# Editing a minibinder against glycine cleavage system H protein

The target is the glycine cleavage system H protein from Piscirickettsiaceae.

Target sequence: MEPNPDHLRYAPTHEWVSEDDSELTVGITEFAQDQLGDVVYVSLPQPGAQFAAGDVCMFVESVKSASDIHMPVSGTILAVNTELEDSPELINQDAFGDGWIFKVAPDDDASLESLMDSFGYDASLDE

Starting binder sequence: QSLSPEEMESLKELMKEVRKEVEEELEREGEYMTMEDMKEMFRIVRENPNLPREELVKLVMKAREERLRRAR

Here is the predicted structure of the unmutated complex.
Amino acid sequence: MEPNPDHLRYAPTHEWVSEDDSELTVGITEFAQDQLGDVVYVSLPQPGAQFAAGDVCMFVESVKSASDIHMPVSGTILAVNTELEDSPELINQDAFGDGWIFKVAPDDDASLESLMDSFGYDASLDE
Amino acid sequence: QSLSPEEMESLKELMKEVRKEVEEELEREGEYMTMEDMKEMFRIVRENPNLPREELVKLVMKAREERLRRAR
């Protein structure tokens, strides 16, 4: 299982967040994709949609089940990874890279305060 | 448990096709597809991958109607 990158922030619901200037990129962790199994469909959110932190904003369908994905911080969807429409398996193959799912413009500094660093996230998986 | 690459691709295509037809049907009725609708639809397709697309669409629409009738 690949290590969780140190430069990302993590939600307890297994979303990762990469911050680049005023834009956040969101996906699910290597742990989450492993638990989920082979992804066959991604129900992407609509650009322009607004969600509060913790809201279910989309879901992923695997061969086993559906799994909700939660908005990691309050904000507005800026863009989605349209490659997931034809290639949802990118989530399994490259969860932290090409398997990114959507980008967010956070409300003000909705801040990453509720998110863990890699050390905290790794520790949470052992609980 | 695991599907072959061909089975995976077929399932992905079937899900897209069924979704497109269900969306078109809902649109004709002045309705929209909710997240619950999509989850139920994909479950039906996953559980019945060998049914013809038209039958899957009918099953999805019937299941949705029943679910909505039961909700308050």

All structures and binding effects described here are inferred by computation, not measured.

## Candidate 1: p.Lys12Thr

The edit p.Lys12Thr, in the binder's first helix, comes out far behind the starting design in the prediction. Lys12 lies against target Val40 and Pro88, hydrogen-bonds to the backbone of target Asp86 and forms a salt bridge with target Glu89. With threonine, the binder cannot be placed reliably, probably because this short, neutral side chain lacks both reach and charge. The starting design remains the parent, the basis for further edits.

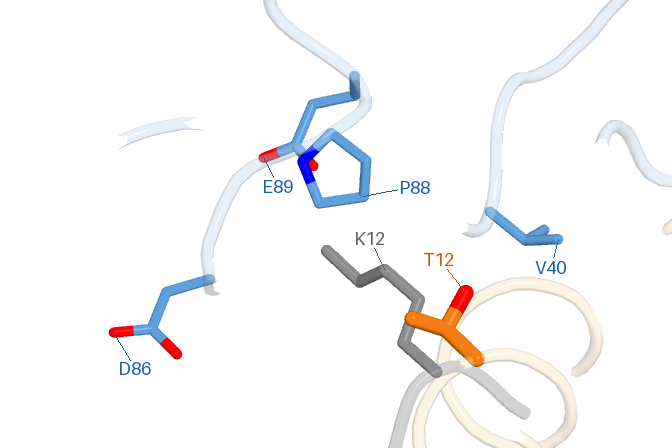
The p.Lys12Thr edit, with the old side chain gray, the new one orange, and target Val40, Asp86, Pro88 and Glu89 blue. Dashes in these pictures mark polar contacts in a single prediction; the text goes by what most predictions agree on, which may be fewer bonds.

## Candidate 2: p.Lys12Arg

At the same position, p.Lys12Arg comes out behind in the prediction and is dropped. Arginine keeps the positive charge and costs less than threonine, yet its binding mode is also uncertain. Charge alone seems insufficient: the broad guanidinium group may fit poorly where lysine's compact tip sits.

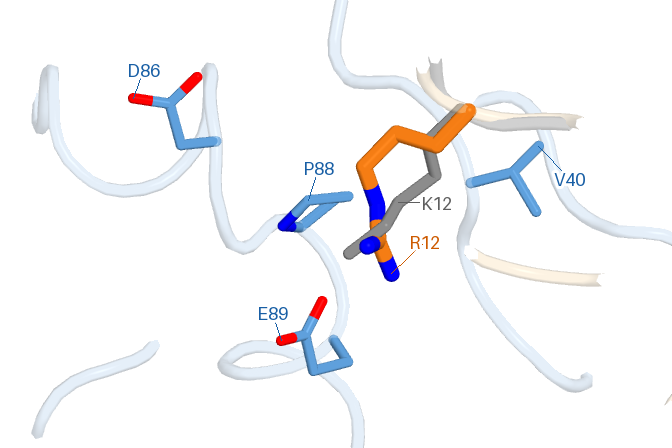
The p.Lys12Arg variant laid onto the parent's pose, beside target Val40, Asp86, Pro88 and Glu89.

## Candidate 3: p.Leu59Ile

With p.Leu59Ile in helix 3, the candidate comes out ahead in the prediction and becomes the parent. Neither side chain keeps contact with the target, but binder Leu11 now meets target Val40. Isoleucine's different branching may adjust how the helices sit together, an indirect effect at most.

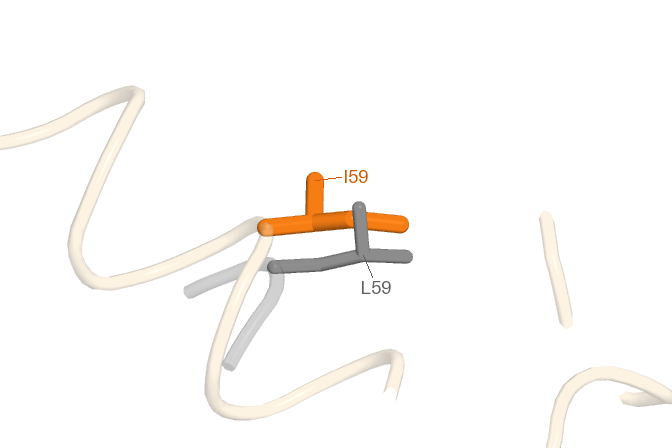
The p.Leu59Ile edit, with no target residue near enough to draw.

## Candidate 4: p.Phe42His

The prediction puts p.Phe42His, in helix 2, far behind the parent. Phe42 rests against target Tyr41, Phe59 and Glu61, whereas the histidine variant yields no trustworthy complex. A smaller, more polar ring is probably a poor partner for the target's aromatic side chains. Phe42 stays.

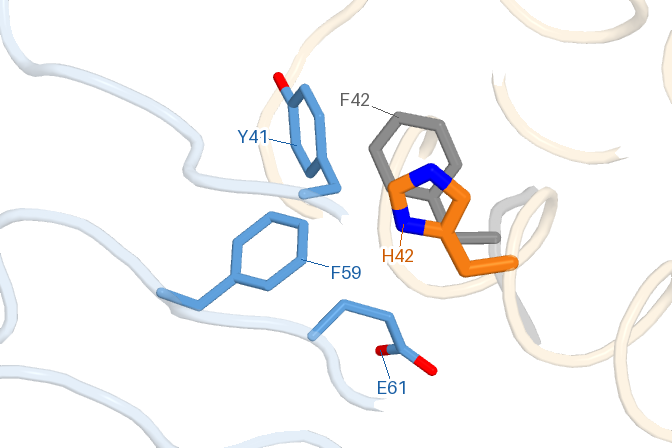
The p.Phe42His edit beside target Tyr41, Phe59 and Glu61.

## Candidate 5: p.Met8Val

In helix 1, p.Met8Val comes out ahead in the prediction and is carried forward. Met8 touches target Asp38, Val40 and Val63, while valine retains only Asp38. Meanwhile, binder Lys16 gains contact with target Tyr41 and loses a hydrogen bond to the backbone of target Glu85. A smaller side chain may let the helix settle differently, but the contacts do not clearly explain the gain.

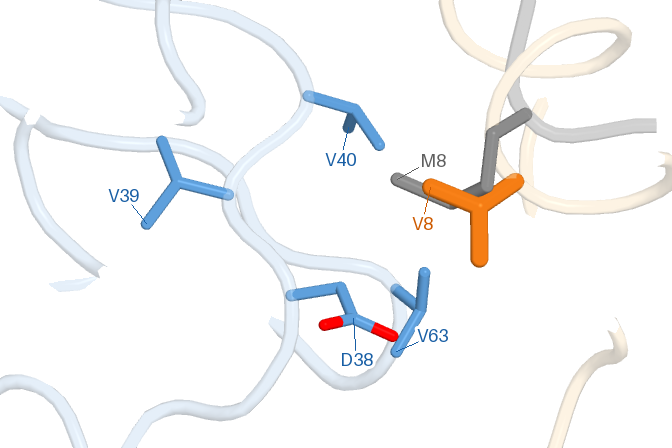
The p.Met8Val edit with target Asp38, Val39, Val40 and Val63.

## Candidate 6: p.Val8Leu, p.Met15Phe, p.Met38Val

Combining p.Val8Leu and p.Met15Phe in helix 1 with p.Met38Val in helix 2 leaves the candidate far behind in the prediction. In the parent, Val8 meets target Asp38, Met15 meets target Val40 and Glu61, and Met38 meets target Tyr41 and Phe59. The variant has no dependable placement and is discarded. Replacing flexible methionines with a rigid ring and a short branch could spoil the fit, but no single edit can be blamed.

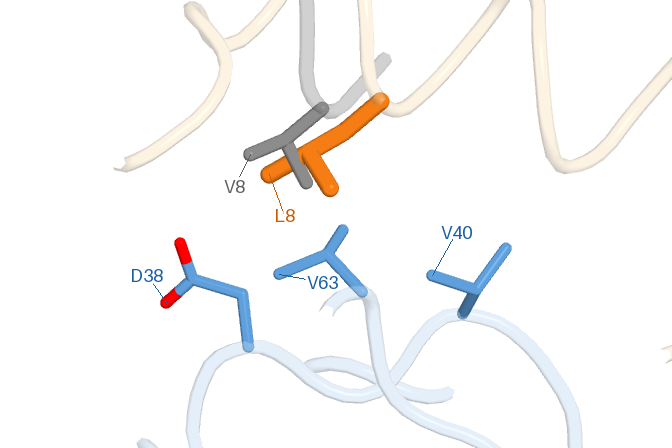
The p.Val8Leu edit near target Asp38, Val40 and Val63.

## Candidate 7: p.Glu65Arg

The helix 3 edit p.Glu65Arg comes out about level in the prediction and is not kept. Neither residue makes lasting contact with the target, which may be why even a charge reversal matters little.

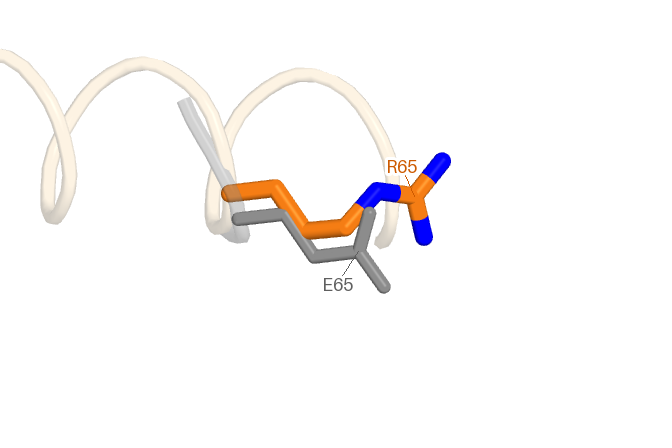
The p.Glu65Arg edit, with no target residue within drawing range.

## Candidate 8: p.Leu11Trp, p.Met15Val, p.Met35Ile

Together, p.Leu11Trp and p.Met15Val in helix 1 and p.Met35Ile in helix 2 come out far behind in the prediction. The parent's Leu11 covers target Val40 and Val63, Met15 reaches target Val40 and Glu61, and Met35 lies along target Val56, Met58 and Phe59. No reliable arrangement emerges for the variant. All the replacements are hydrophobic, so shape is a likely problem, though their effects cannot be separated. The parent stands.

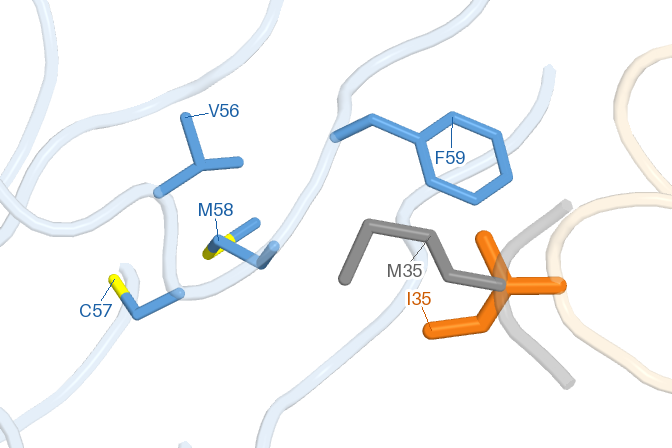
The p.Met35Ile edit beside target Val56, Cys57, Met58 and Phe59.

## Candidate 9: p.Lys12His, p.Met35Pro, p.Met38Val

A candidate carrying p.Lys12His, p.Met35Pro and p.Met38Val falls far behind in the prediction and is set aside. It replaces the lysine paired with target Glu89 and both methionines touching target Phe59, and its position on the target is unresolved. Histidine is shorter and mostly neutral, proline can distort a helix, and valine has little reach. Any of these could contribute.

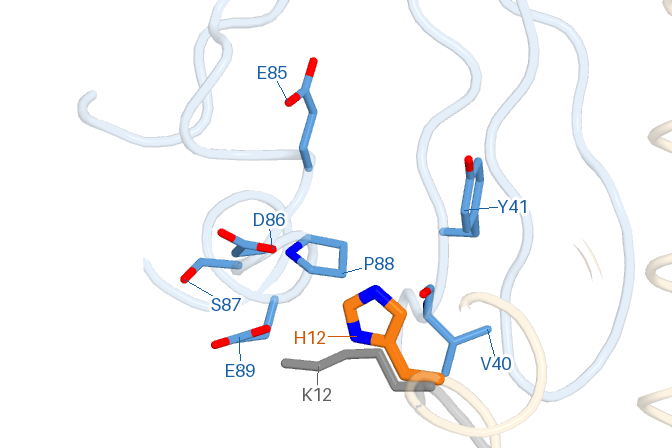
The p.Lys12His edit, with the variant laid onto the parent's pose near target Val40, Asp86, Pro88 and Glu89.

## Candidate 10: p.Arg19Lys, p.Met38Leu, p.Arg46Lys

With p.Arg19Lys in helix 1 and p.Met38Leu and p.Arg46Lys in helix 2, the prediction is roughly even, so the parent stays. Position 19 exchanges a hydrogen bond to target Tyr41 for simple contact. Leu38 keeps target Phe59 but loses Tyr41, which binder Lys16 also leaves.

Lys46 preserves the salt bridge to target Glu61 and contact with target Val63. It gives up target Lys64 and Ser65, and hydrogen-bonds to the target backbone at Ser62 instead of Lys64. Conserving charge and hydrophobic character appears to be enough here.

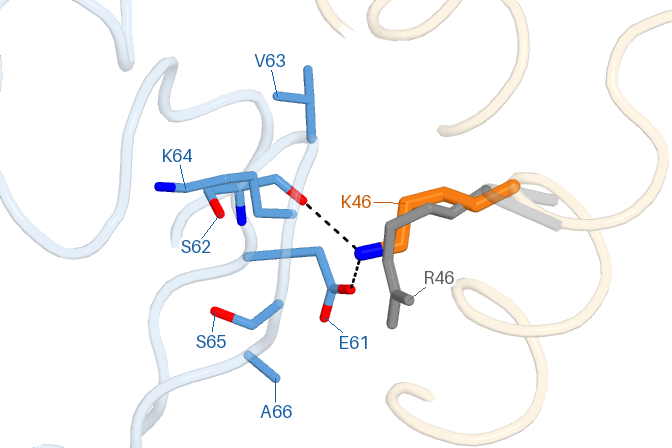
The p.Arg46Lys edit along target residues Glu61 to Ala66.

## Candidate 11: p.Arg19Ala

On its own, p.Arg19Ala comes out about level in the prediction and is not adopted. Arginine's hydrogen bond to target Tyr41 disappears, and alanine only grazes that residue. The bond apparently adds little, perhaps because water can satisfy the same groups.

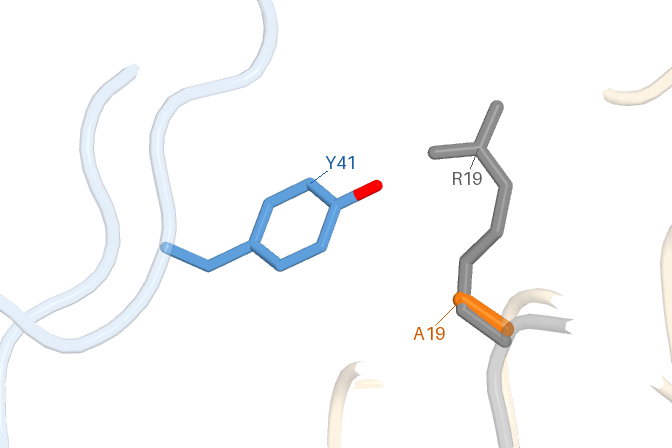
The p.Arg19Ala edit next to target Tyr41.

## Candidate 12: p.Lys12Met, p.Lys39Met, p.Phe42Arg

The prediction places the combination of p.Lys12Met, p.Lys39Met and p.Phe42Arg far behind, and it is dropped. The parent's Lys39, in helix 2, lies against target Phe59 and forms a salt bridge with target Asp68. Methionines can supply neither that bridge nor Lys12's bridge to target Glu89, while Arg42 puts a charge in place of an aromatic ring. The modelled complex is unreliable. Earlier single edits make positions 12 and 42 suspects without isolating the cause here.

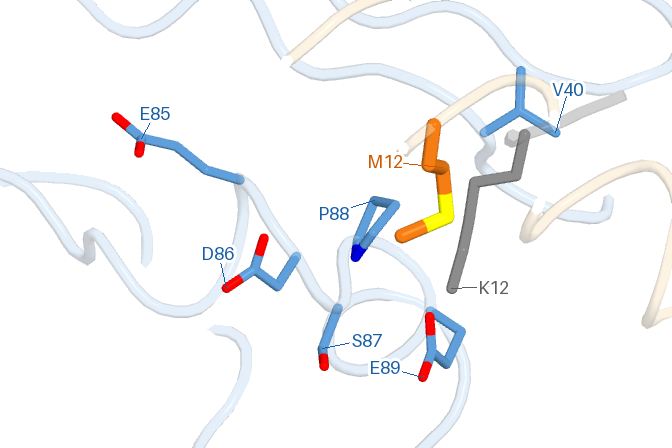
The p.Lys12Met edit near target Val40, Asp86, Pro88 and Glu89.

## Candidate 13: p.Lys12Leu, p.Lys39Asp, p.Phe42Tyr

At the same positions, p.Lys12Leu, p.Lys39Asp and p.Phe42Tyr come out far behind in the prediction, leaving the parent unchanged. Leucine cannot form a salt bridge with target Glu89, aspartate could repel target Asp68, and tyrosine adds a hydroxyl that needs room and a partner. Without a credible model of the complex, these remain possibilities.

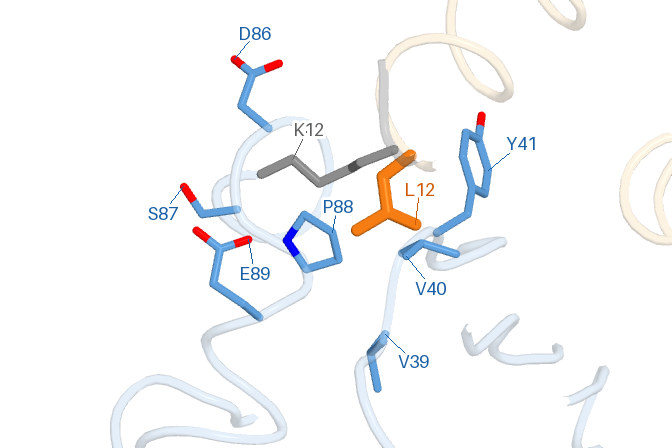
The p.Lys12Leu edit, with the variant laid onto the parent's pose beside target Val40, Asp86, Pro88 and Glu89.

## Candidate 14: p.Ser10Ala

In helix 1, p.Ser10Ala roughly ties with the parent in the prediction and is not retained. Neither side chain engages the target steadily, and alanine's general preference for helices brings no evident benefit.

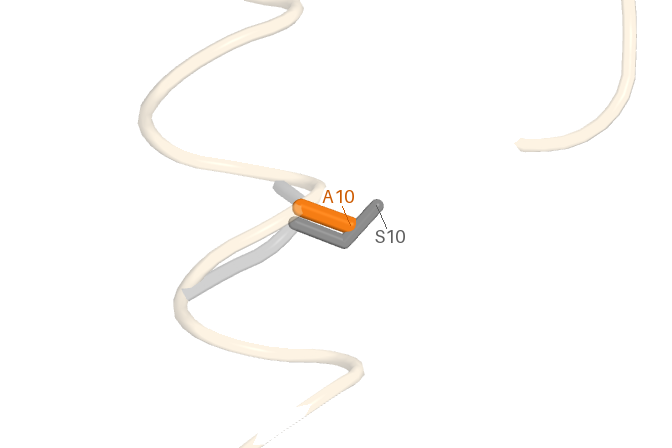
The p.Ser10Ala edit, with no target residue close enough to show.

## Candidate 15: p.Lys39Thr

The single edit p.Lys39Thr comes out far behind in the prediction. Threonine loses the salt bridge to target Asp68 and only brushes target Phe59 and Glu61. Binder Met15 also loses target Glu61, and binder Lys16 loses target Tyr41. Lysine stays, and probably does two jobs: its hydrocarbon stem covers an aromatic ring while its tip pairs with an acid.

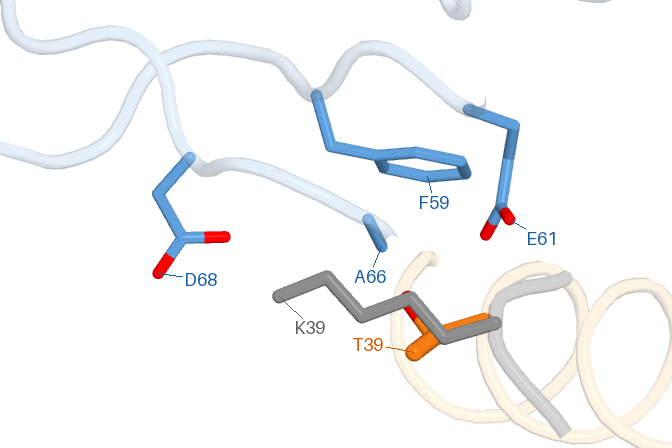
The p.Lys39Thr edit with target Phe59, Glu61, Ala66 and Asp68.

## Candidate 16: p.Arg46Glu

Reversing a charge with p.Arg46Glu puts the candidate far behind in the prediction. Arg46 forms a salt bridge with target Glu61, lies along the target loop from Val63 to Ser65 and hydrogen-bonds to its backbone at Lys64. The variant sits differently, with Glu46 touching and hydrogen-bonding to target Tyr41. Repulsion from Glu61 plausibly drives the shift. Arg46 is retained.

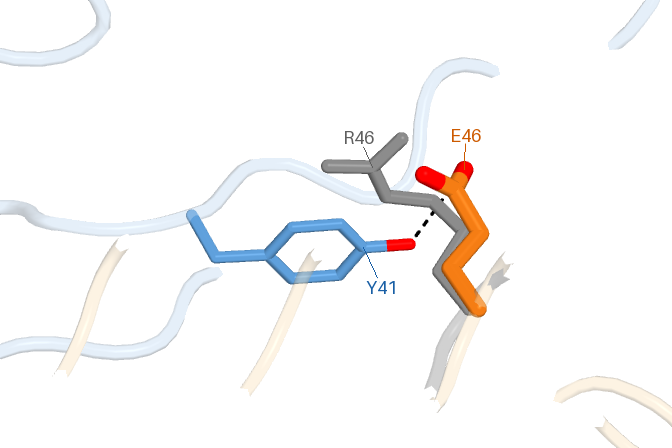
The p.Arg46Glu edit beside target Tyr41, with the parent laid onto the new pose.

## Candidate 17: p.Arg19Ala, p.Met33Glu, p.Glu65Arg

Joining p.Arg19Ala, the loop edit p.Met33Glu and p.Glu65Arg gives a candidate that comes out ahead in the prediction and becomes the parent. Ala19 rests against target Tyr41 without the old hydrogen bond, while positions 33 and 65 have no persistent target contact before or after. Binder Met15 shifts from target Glu61 to Tyr41, binder Lys39 gains target Ala66, and binder Arg46 moves its hydrogen bond from the backbone of target Lys64 to that of Ser62.

The edits at 19 and 65 are each about neutral alone. The gain could therefore come from p.Met33Glu, which is never tried separately, or from the combination.

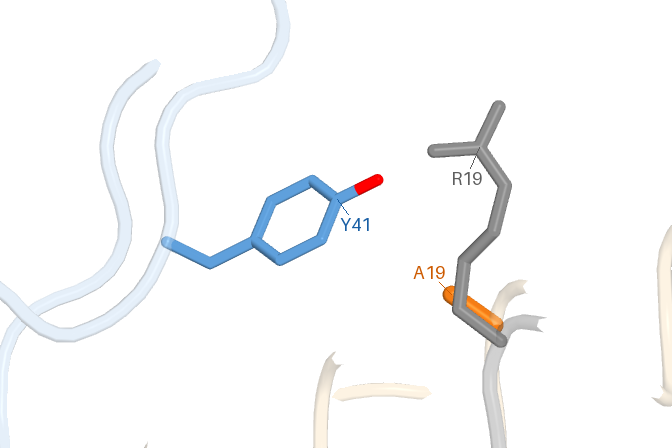
The p.Arg19Ala edit with target Tyr41.

## The best design and what the target wants

Candidate 17 is the best overall and comes out far ahead of the starting design in the prediction, with a confidently modelled interface. It carries p.Met8Val, p.Arg19Ala, p.Met33Glu, p.Leu59Ile and p.Glu65Arg.

Final binder sequence: QSLSPEEVESLKELMKEVAKEVEEELEREGEYETMEDMKEMFRIVRENPNLPREELVKIVMKARRERLRRAR

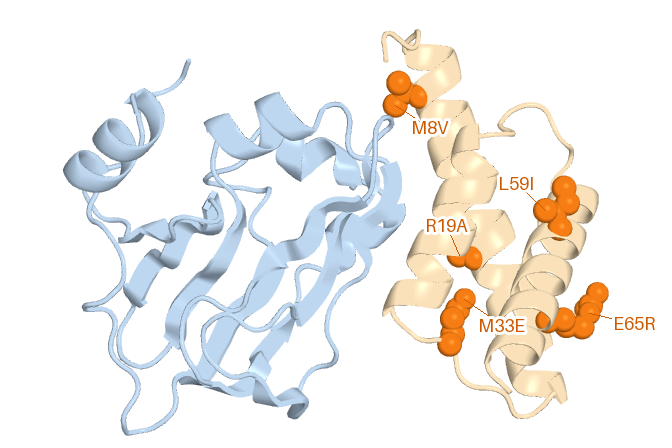
The final complex, with the target pale blue, the binder pale orange and side chains that differ from the start as orange spheres.

The predictions favor a hydrophobic center. Binder Phe42 sits against target Tyr41 and Phe59, binder Met35 and Met38 also cover Phe59, and binder Leu11 and Met15 cover target Val40. Of these, only Phe42 is tested alone, so the case for its nonpolar ring is the most direct.

Around that center, they favor long, positive side chains facing the target's acids: binder Lys12 with Glu89, Lys39 with Asp68 and Arg46 with Glu61. Binder Lys16 pairs with target Asp86 but is untested. Position 12 prefers lysine even to arginine, while position 46 accepts lysine in one combination. Small side chains suffice at positions 8 and 19, and edits without direct contact, as at 59, can help.

For predicted binding, avoid shortening Lys12 or Lys39, placing an acid at 46 or histidine at 42, and reshaping several central hydrophobic residues at once.